# A nanobody against a polysaccharide biosynthesis domain-containing protein

Let's begin with the surface our nanobody covers. The target, a polysaccharide biosynthesis domain-containing protein, presents a largely helical face with neighbouring loops and a little strand, where aromatic and aliphatic side chains lie among charged and polar ones. All the structures here are predicted, and every verdict on binding is computed from them rather than measured.

Target sequence: MAMRLPSADELEQLEDIEKQWAVKAMHHAETYFKLISAIDPRQLRLTNIDDEILKDFEETFPEIDVVHLDEEQFKSPAGKEKWRNFVNKYEKRVNEFNFGSLIRIDCREDYTEQNTMFGVRMQFYAIEIARNKKGLNDSLRQKK

Starting nanobody: EVQLVESGGGLVQAGGSLRLSCVASGITLSNYLMAWYRQPPGNERDWVATIQGSDTTYADSVKGRFTVSRDNAKNTLYLQMNSLEPEDTATYYCWDFAWDIWGQGTLVTVSS

Here is the predicted structure of the unmutated complex.
């Protein structure tokens, strides 16, 4: 962790970079949200190896509550190291493994600014595969 | 395990050019948002340039003089610095946004 708080200029620069990341990921998030709102999320396959990803995720991150994510488990130095190691295992297995992605913090809510976290595609897959298979996204379809 | 290593810094006269390299190991750079930062002596780190895919953005102070690029086959990020000014004197760092990984930096000194 940094030894000092960032300056106002550093915070502004970081916000601009986050916006660049978010813009690139928004099209994917919009498409995905339309999909889980329109079809049965339990039937949805996100990759060719969803079952393997889910098993690996549950073994690696038993502490993560996929209903409502704790950003510290993703954004802390320890969280980033652990997630980076997980993601890198899929470099040759999933073509878009490290694309920018938006991840809903609370699975019961839409992609609002307050309910959106930045990540990479393999983090998105791990979380959303778990949510879909556990029925945690089912209510989004019913709201249509 | 995961490293970003900058090189190509040195002493250069005002008006000159340098090309900095940032070689990644343990992480594949393609598709990640990468950036160059610099820290002038006695000052805070300042953003210089960002690259994601083919999209690039630049700080106003370097626009038109600096170009960021990426060679995915060599897993390397570049910063081409032209028309260098004494105010460009700094330690230059490459940075990965997704994982918050910093290189150790390479010193650029621009003499008048």
């Amino acid at each position: 962790m940094a030894m000092r708080l960032p300056s106002a200029d550093e915070l502004e620069q970081l916000e601009d970079i986050e916006k660049q990341w978010a813009v690139k990921a928004m099209h994917h998030a919009e498409t995905y949200f339309k999909l889980i709102s329109a079809i049965d999320p339990r039937q949805l396959r996100l990759t060719n190896i969803d079952d393997e990803i889910l098993k690996d995720f549950e073994e690696t991150f038993p502490e993560i509550d996929v209903v409502h994510l704790d950003e510290e488990q993703f954004k802390s130095p320890a969280g980033k190291e652990k997630w980076r190691n997980f993601v890198n295992k899929y470099e040759k297995r999933v073509n878009e493994f490290n694309f920018g992605s938006l991840i809903r913090i609370d699975c019961r809510e839409d992609y609002t600014e307050q309910n959106t976290m930045f990540g990479v595609r393999m983090q998105f897959y791990a979380i959303e595969i778990a949510r879909n298979k556990k029925g945690l996204n089912d209510s989004l379809r019913q709201k249509k | 395990e995961v490293q970003l290593v900058e090189s190509g810094g040195g002493l250069v006269q005002a008006g000159g050019s340098l090309r900095l390299s940032c070689v990644a190991s343990g992480i594949t750079l393609s598709n990640y948002l990468m950036a160059w930062y610099r820290q002038p002596p006695g000052n805070e780190r300042d953003w210089v340039a960002t690259i994601q895919g083919s999209d690039t953005t630049y700080a106003d102070s370097v626009k038109g003089r600096f170009t960021v690029s990426r060679d995915n086959a060599k897993n390397t990020l570049y910063l081409q610095m032209n028309s260098l000014e004494p105010e460009d004197t700094a330690t230059y760092y490459c940075w990965d946004f997704a994982w918050d990984i910093w290189g150790q930096g390479t010193l650029v000194t621009v003499s008048s």

Numbering runs sequentially along each chain, with no antibody scheme. Of the binder's three variable loops, CDR1 lies against target Glu91, Asn98 and Trp21, and CDR2 meets target Lys24. CDR3 spans two target helices, one carrying Ile17 and Trp21, the other Lys80 and Arg84.

## L33N and F97Y

A note on L33N with F97Y: predicted binding goes down. In CDR1, Leu33 rests on target Ile17 and Trp21, whereas asparagine touches Trp21 and Phe118. In CDR3, Tyr97 adds a hydrogen bond to target Glu18, but also trades Ile17 for Phe118. Elsewhere, binder Asn31 loses its hydrogen bond to target Asn98. The losses may outweigh the gains, and we keep the starting design.

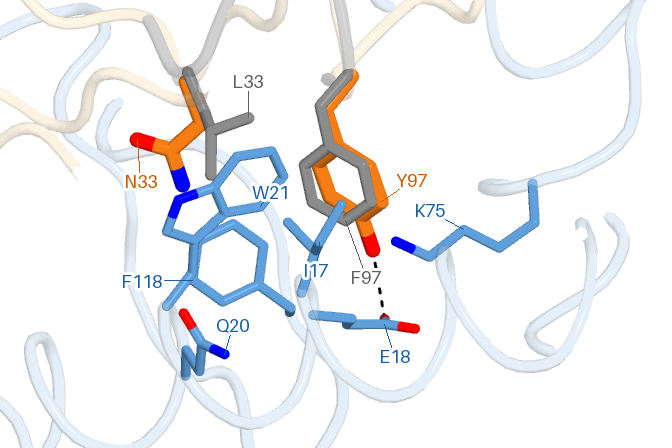
F97Y and L33N, with old side chains gray, new ones orange, and target residues including Ile17, Glu18 and Trp21 blue. Here and below, any dashes link polar atoms that lie close in one sampled model; the discussion ignores those that don't recur across predictions.

## L33F and D100Q

In the event of L33F and D100Q, predicted affinity decreases sharply. Binder Leu33 normally meets target Ile17 and Trp21, and CDR3's Asp100 lies against target Lys80. The mutant has no reliable modelled placement, so crowding by the ring and loss of a helpful charge are only possibilities.

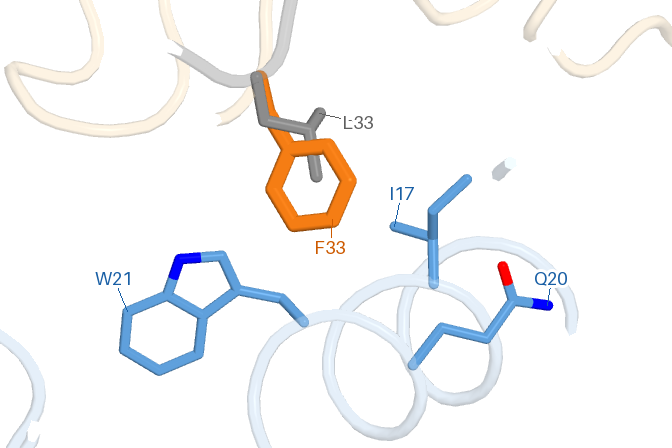
L33F beside target Ile17, Gln20 and Trp21.

## S30R, L33N and F97Y

If S30R, L33N and F97Y are made, the nanobody is predicted to bind better. CDR1's Arg30 keeps serine's backbone hydrogen bond to target Asn98, while binder Asn33 touches target Trp21 and binder Tyr97 bonds to target Glu18. Only S30R separates this from the first mutant, so arginine makes the difference in this setting, although its contacts here don't explain why. We carry all three mutations forward.

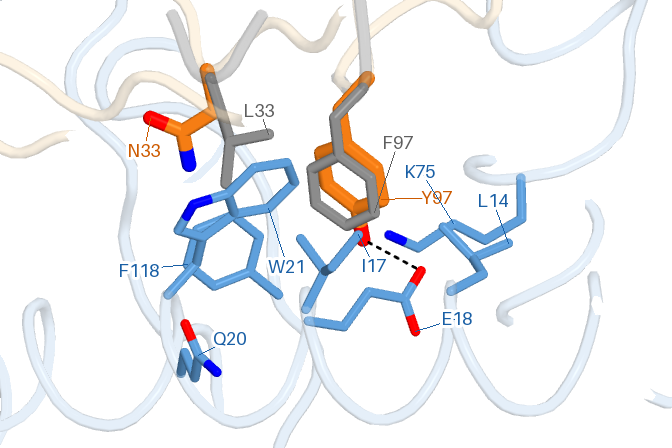
F97Y and L33N among target Leu14, Ile17, Glu18, Trp21 and Phe118.

## Y32F and Y97W

For Y32F with Y97W, modelled binding goes down against the best design so far. CDR1's Phe32 still touches target Asn98. CDR3's Trp97 keeps the hydrogen bond to target Glu18 and also reaches Gly119. Nothing in these contacts accounts for the decline, and we keep neither mutation.

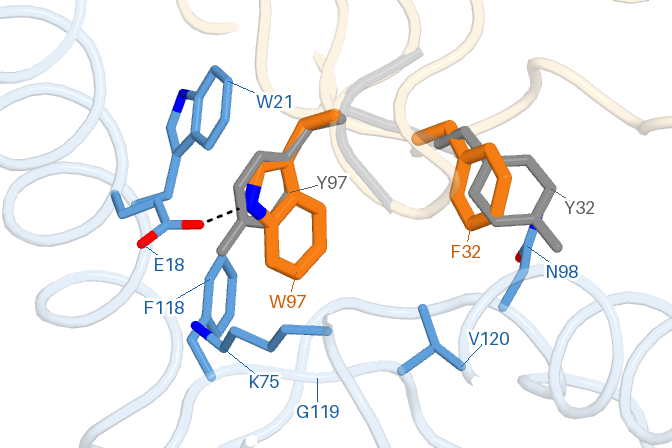
Y97W and Y32F with target Glu18, Trp21, Asn98 and Phe118.

## Y32R and Q52K

With Y32R and Q52K, affinity is expected to fall steeply. Beforehand, binder Tyr32 touches target Asn98, while CDR2's Gln52 bonds to the backbone of target Trp21 and lies against Lys24. No dependable complex emerges afterwards. One plausible problem is the new positive charge beside target Lys24.

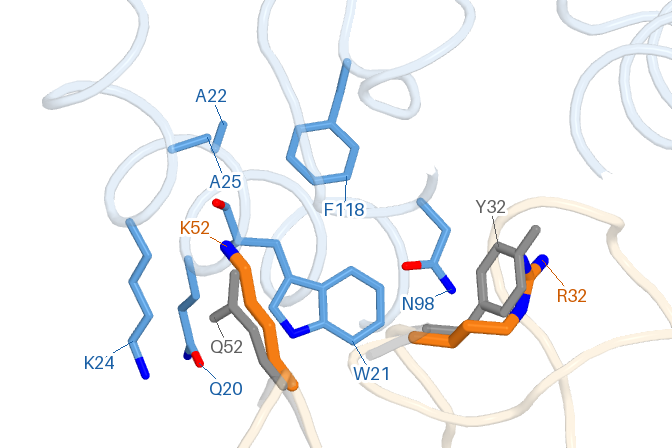
Q52K and Y32R laid onto the earlier design's pose, near target Trp21, Lys24 and Asn98.

## T57Q and W99Q

If we make T57Q and W99Q, predicted binding is far worse. CDR2's Thr57 only grazes target Gln20, but CDR3's Trp99 nestles among target Lys80, Trp83, Arg84, Val87 and Val120. The mutant's position is uncertain. A polar glutamine probably cannot replace that broad ring, though neither mutation is tested alone.

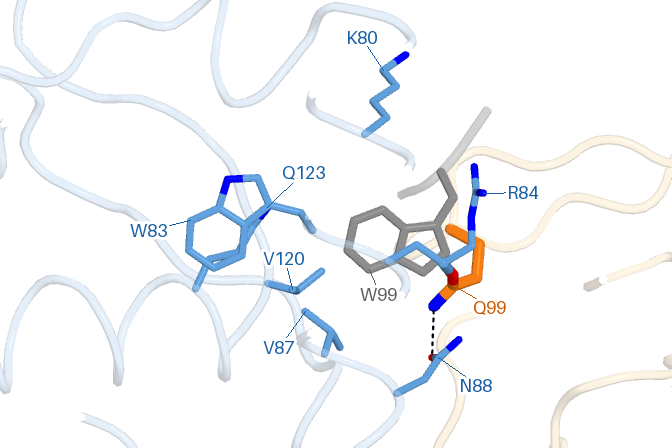
W99Q amid target Lys80, Trp83, Arg84, Val87 and Val120.

## Y32L and A98S

A note on Y32L with A98S: predicted binding goes up. CDR1's Leu32 touches target Asn98 as tyrosine does, and CDR3's Ser98, like alanine, just brushes target Lys80 and Val120. The gains appear nearby. Binder Gly26 and Thr28 form hydrogen bonds to target Asn88 and Glu91 respectively, and binder Ile27 meets target Arg84. Perhaps the pair lets CDR1 settle more snugly. This becomes the best design so far.

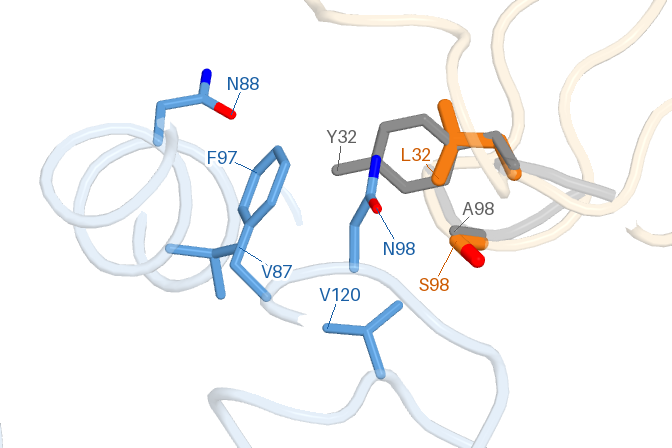
Y32L and A98S near target Val87, Asn88, Asn98 and Val120.

## I27W and D55F

In the event of I27W and D55F, computed affinity decreases greatly. CDR1's Ile27 starts against target Arg84, and CDR2's Asp55 makes a salt bridge with target Lys24. The mutant cannot be placed with confidence. Phenylalanine cannot supply that bridge, and tryptophan may be too bulky.

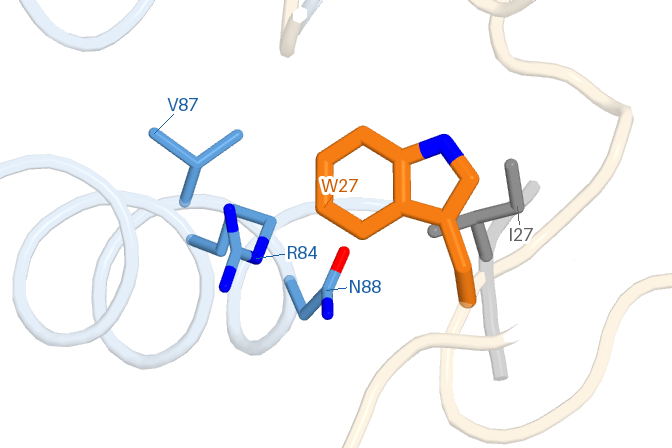
I27W beside target Arg84, Val87 and Asn88.

## N31Q, T57H and D100Q

If N31Q, T57H and D100Q are made, the nanobody is expected to bind much worse. CDR1's Asn31 bonds to target Asn98 and touches Phe99, binder Thr57 skims target Gln20, and binder Asp100 meets target Lys80. We have no trustworthy picture of their replacements. Both mutants containing D100Q fare badly, hinting that the negative charge matters without isolating it.

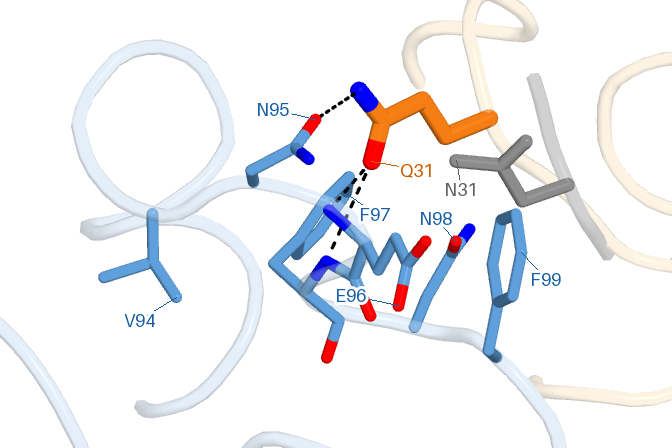
N31Q beside the target stretch from Val94 to Phe99.

## I27V, L32F and S98K

For I27V, L32F and S98K, predicted binding goes far down. Binder Ile27 and Leu32 begin against target Arg84 and Asn98 respectively, with binder Ser98 at the fringe of target Lys80 and Val120. The new arrangement is unresolved. A long, positive lysine might fit poorly there, but either CDR1 mutation could contribute.

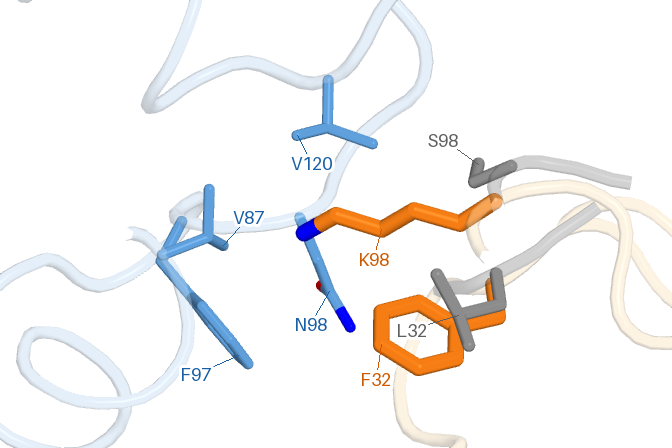
S98K and L32F laid onto the earlier design's pose, with target Val87, Phe97, Asn98 and Val120.

## R30E and W99L

With R30E and W99L, expected affinity drops sharply. In the best design so far, binder Arg30 forms a salt bridge with target Glu91, and binder Trp99 covers the patch around target Trp83 and Val87. No convincing complex is modelled for the mutant. Glutamate could turn attraction into repulsion, while leucine could leave the patch underfilled.

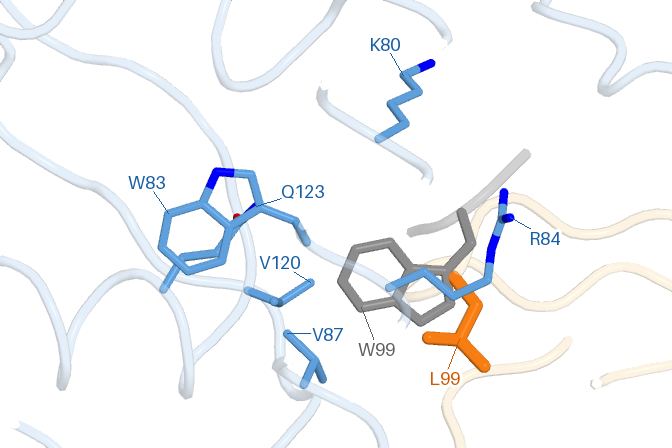
W99L facing target Trp83, Arg84, Val87 and Val120.

## N33L and T50V

If we make N33L and T50V, modelled binding is far worse. Restoring binder Leu33 regains target Ile17 while keeping Trp21. In CDR2, Thr50 touches both of those residues, but valine touches only Ile17. Target Trp21 also loses its backbone hydrogen bond from binder Gln52 and its contact with binder Trp95. Making this spot more hydrophobic seems to disturb the fit around that tryptophan, so we keep the polar pair.

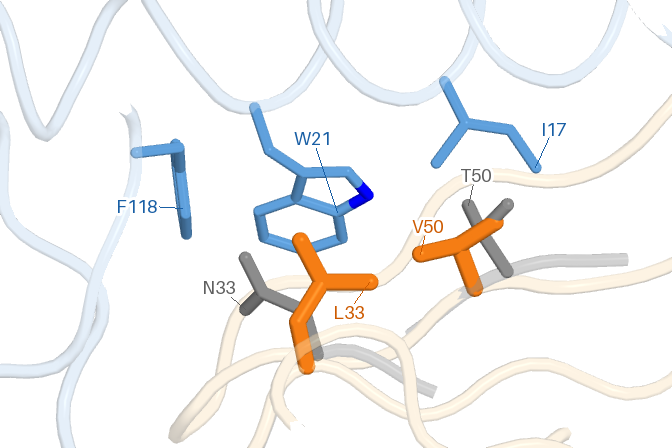
N33L and T50V against target Ile17, Trp21 and Phe118.

## N31D and G53E

A note on N31D with G53E: computed binding goes up. CDR1's Asp31 stays against target Asn98 and Phe99, though without asparagine's hydrogen bond. In CDR2, Gly53 has no lasting contact, whereas glutamate reaches target Phe99 and forms a salt bridge with Lys24. Binder Arg30 now also engages target Phe97 and the backbone of Glu91. The new bridge is an attractive explanation, but the mutations arrive together. Both are carried forward.

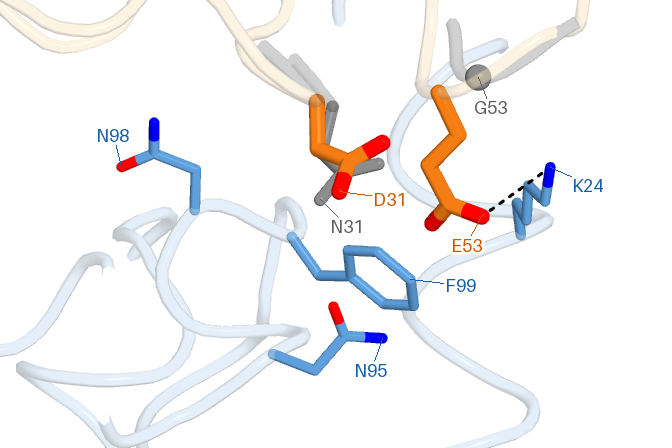
N31D and G53E with target Lys24, Asn95, Asn98 and Phe99.

## Q52Y and W99F

In the event of Q52Y and W99F, predicted affinity decreases steeply. Binder Tyr52 reaches target Gly100 and Phe118 but lacks glutamine's hydrogen bond to the Trp21 backbone. Binder Phe99 keeps target Arg84 and Val87 while giving up Lys80, Trp83 and Val120. The bridge from binder Glu53 to target Lys24 disappears too. Both CDR2 and CDR3 appear to lose some grip.

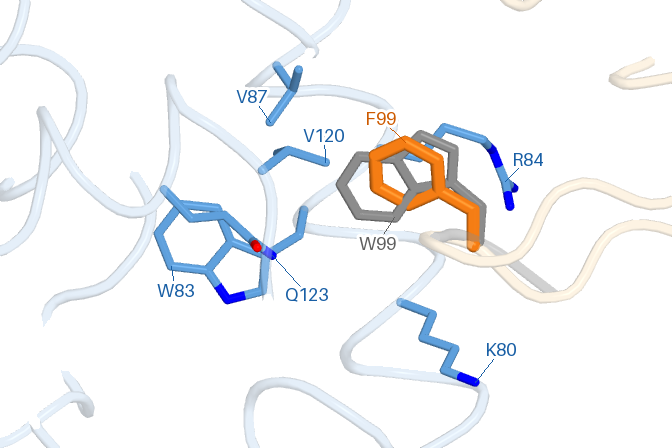
W99F among target Lys80, Trp83, Arg84, Val87 and Val120.

## R30E, E53D and W99L

If R30E, E53D and W99L are made, the nanobody is predicted to bind far worse. At stake are binder Arg30's bonds to the target backbone at Glu91 and Asn95, binder Glu53's bridge to target Lys24, and binder Trp99's packing around target Trp83. The mutant finds no clear orientation. Since R30E with W99L already fares badly, we learn little about the shorter aspartate.

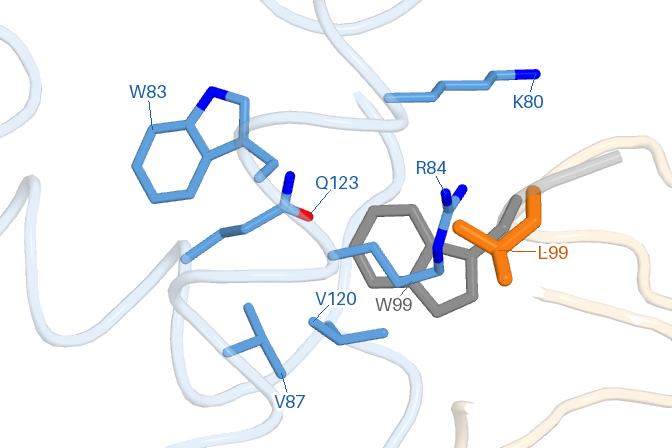
W99L laid onto the earlier design's pose, near target Trp83, Arg84 and Val87.

## N33M and Q52H

For N33M with Q52H, expected binding goes down. Binder Met33 keeps asparagine's contact with target Trp21 and adds Gly100 and Phe118. Binder His52 leaves target Lys24 and bonds to the backbone of Gly100 instead of Trp21. Glutamine's original geometry may be worth more than the added packing, and we keep neither mutation.

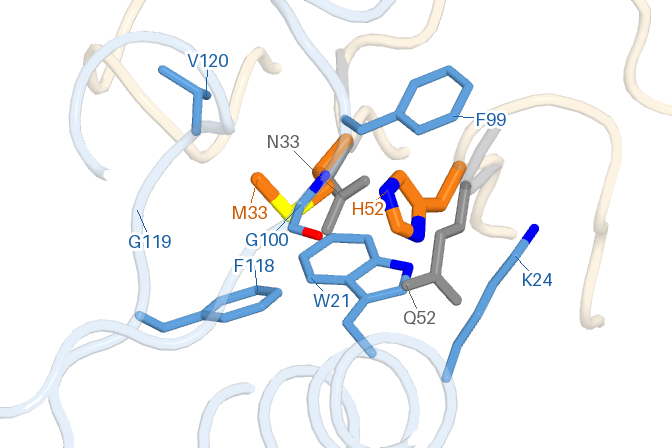
Q52H and N33M with target Trp21, Lys24, Gly100 and Phe118.

## Q52I and T57H

With Q52I and T57H, modelled affinity decreases. In CDR2, His57 sits more firmly on target Gln20 than threonine does. Binder Ile52 touches target Gln20 and Trp21, but its side chain cannot make glutamine's hydrogen bond. Binder Asp46 and Asp100 also lose their links to target Gln13 and Lys80 respectively. These losses plausibly outweigh the new packing, and the pair is set aside.

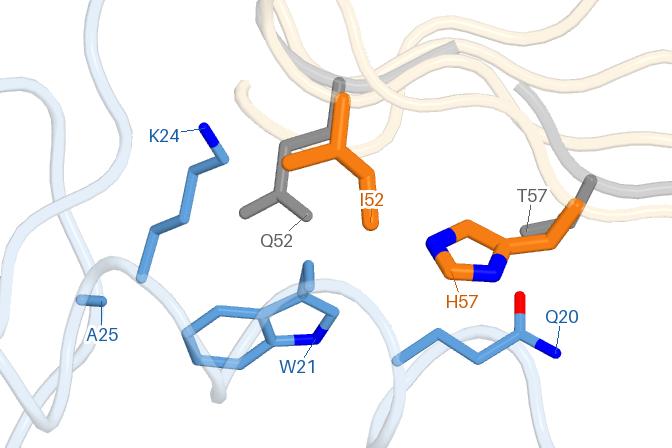
Q52I and T57H beside target Gln20, Trp21, Lys24 and Ala25.

## The resulting nanobody

The best design overall carries S30R, N31D, Y32L, L33N, G53E, F97Y and A98S, and is predicted to bind far better than the start.

Its sequence: EVQLVESGGGLVQAGGSLRLSCVASGITLRDLNMAWYRQPPGNERDWVATIQESDTTYADSVKGRFTVSRDNAKNTLYLQMNSLEPEDTATYYCWDYSWDIWGQGTLVTVSS

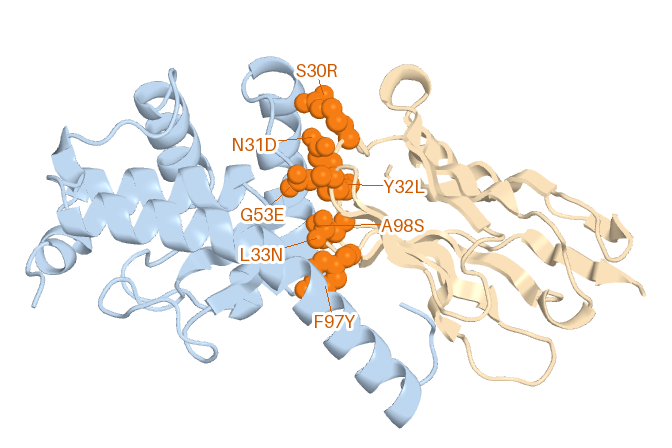
The whole final complex, with the target pale blue, the binder pale orange, and side chains that differ from the start as orange spheres.

## What this target wants from a binder

In CDR3, the predictions favor a broad tryptophan at 99, covering the target patch around Trp83, Val87 and Val120. Every mutant with something smaller there fares far worse, though each has other mutations too. They also favor binder Tyr97, which packs against target Trp21 while bonding to Glu18, and keeping binder Asp100 beside target Lys80.

In CDR2, they favor Gln52 for its hydrogen bond to the target's Trp21 backbone, with acidic side chains at 53 and 55 around target Lys24. In CDR1, Arg30 near target Glu91 has the clearest individual support. Binder Asp31, Leu32 and Ser98 are favored only as parts of combinations, as are the small, polar Asn33 and Thr50.

The predictions argue against shrinking binder position 99, replacing Gln52, reversing the charge at 30, or putting a positive charge near target Lys24. They also caution against adding bulk just to touch more surface, since several mutants reach new target residues and still lose predicted affinity.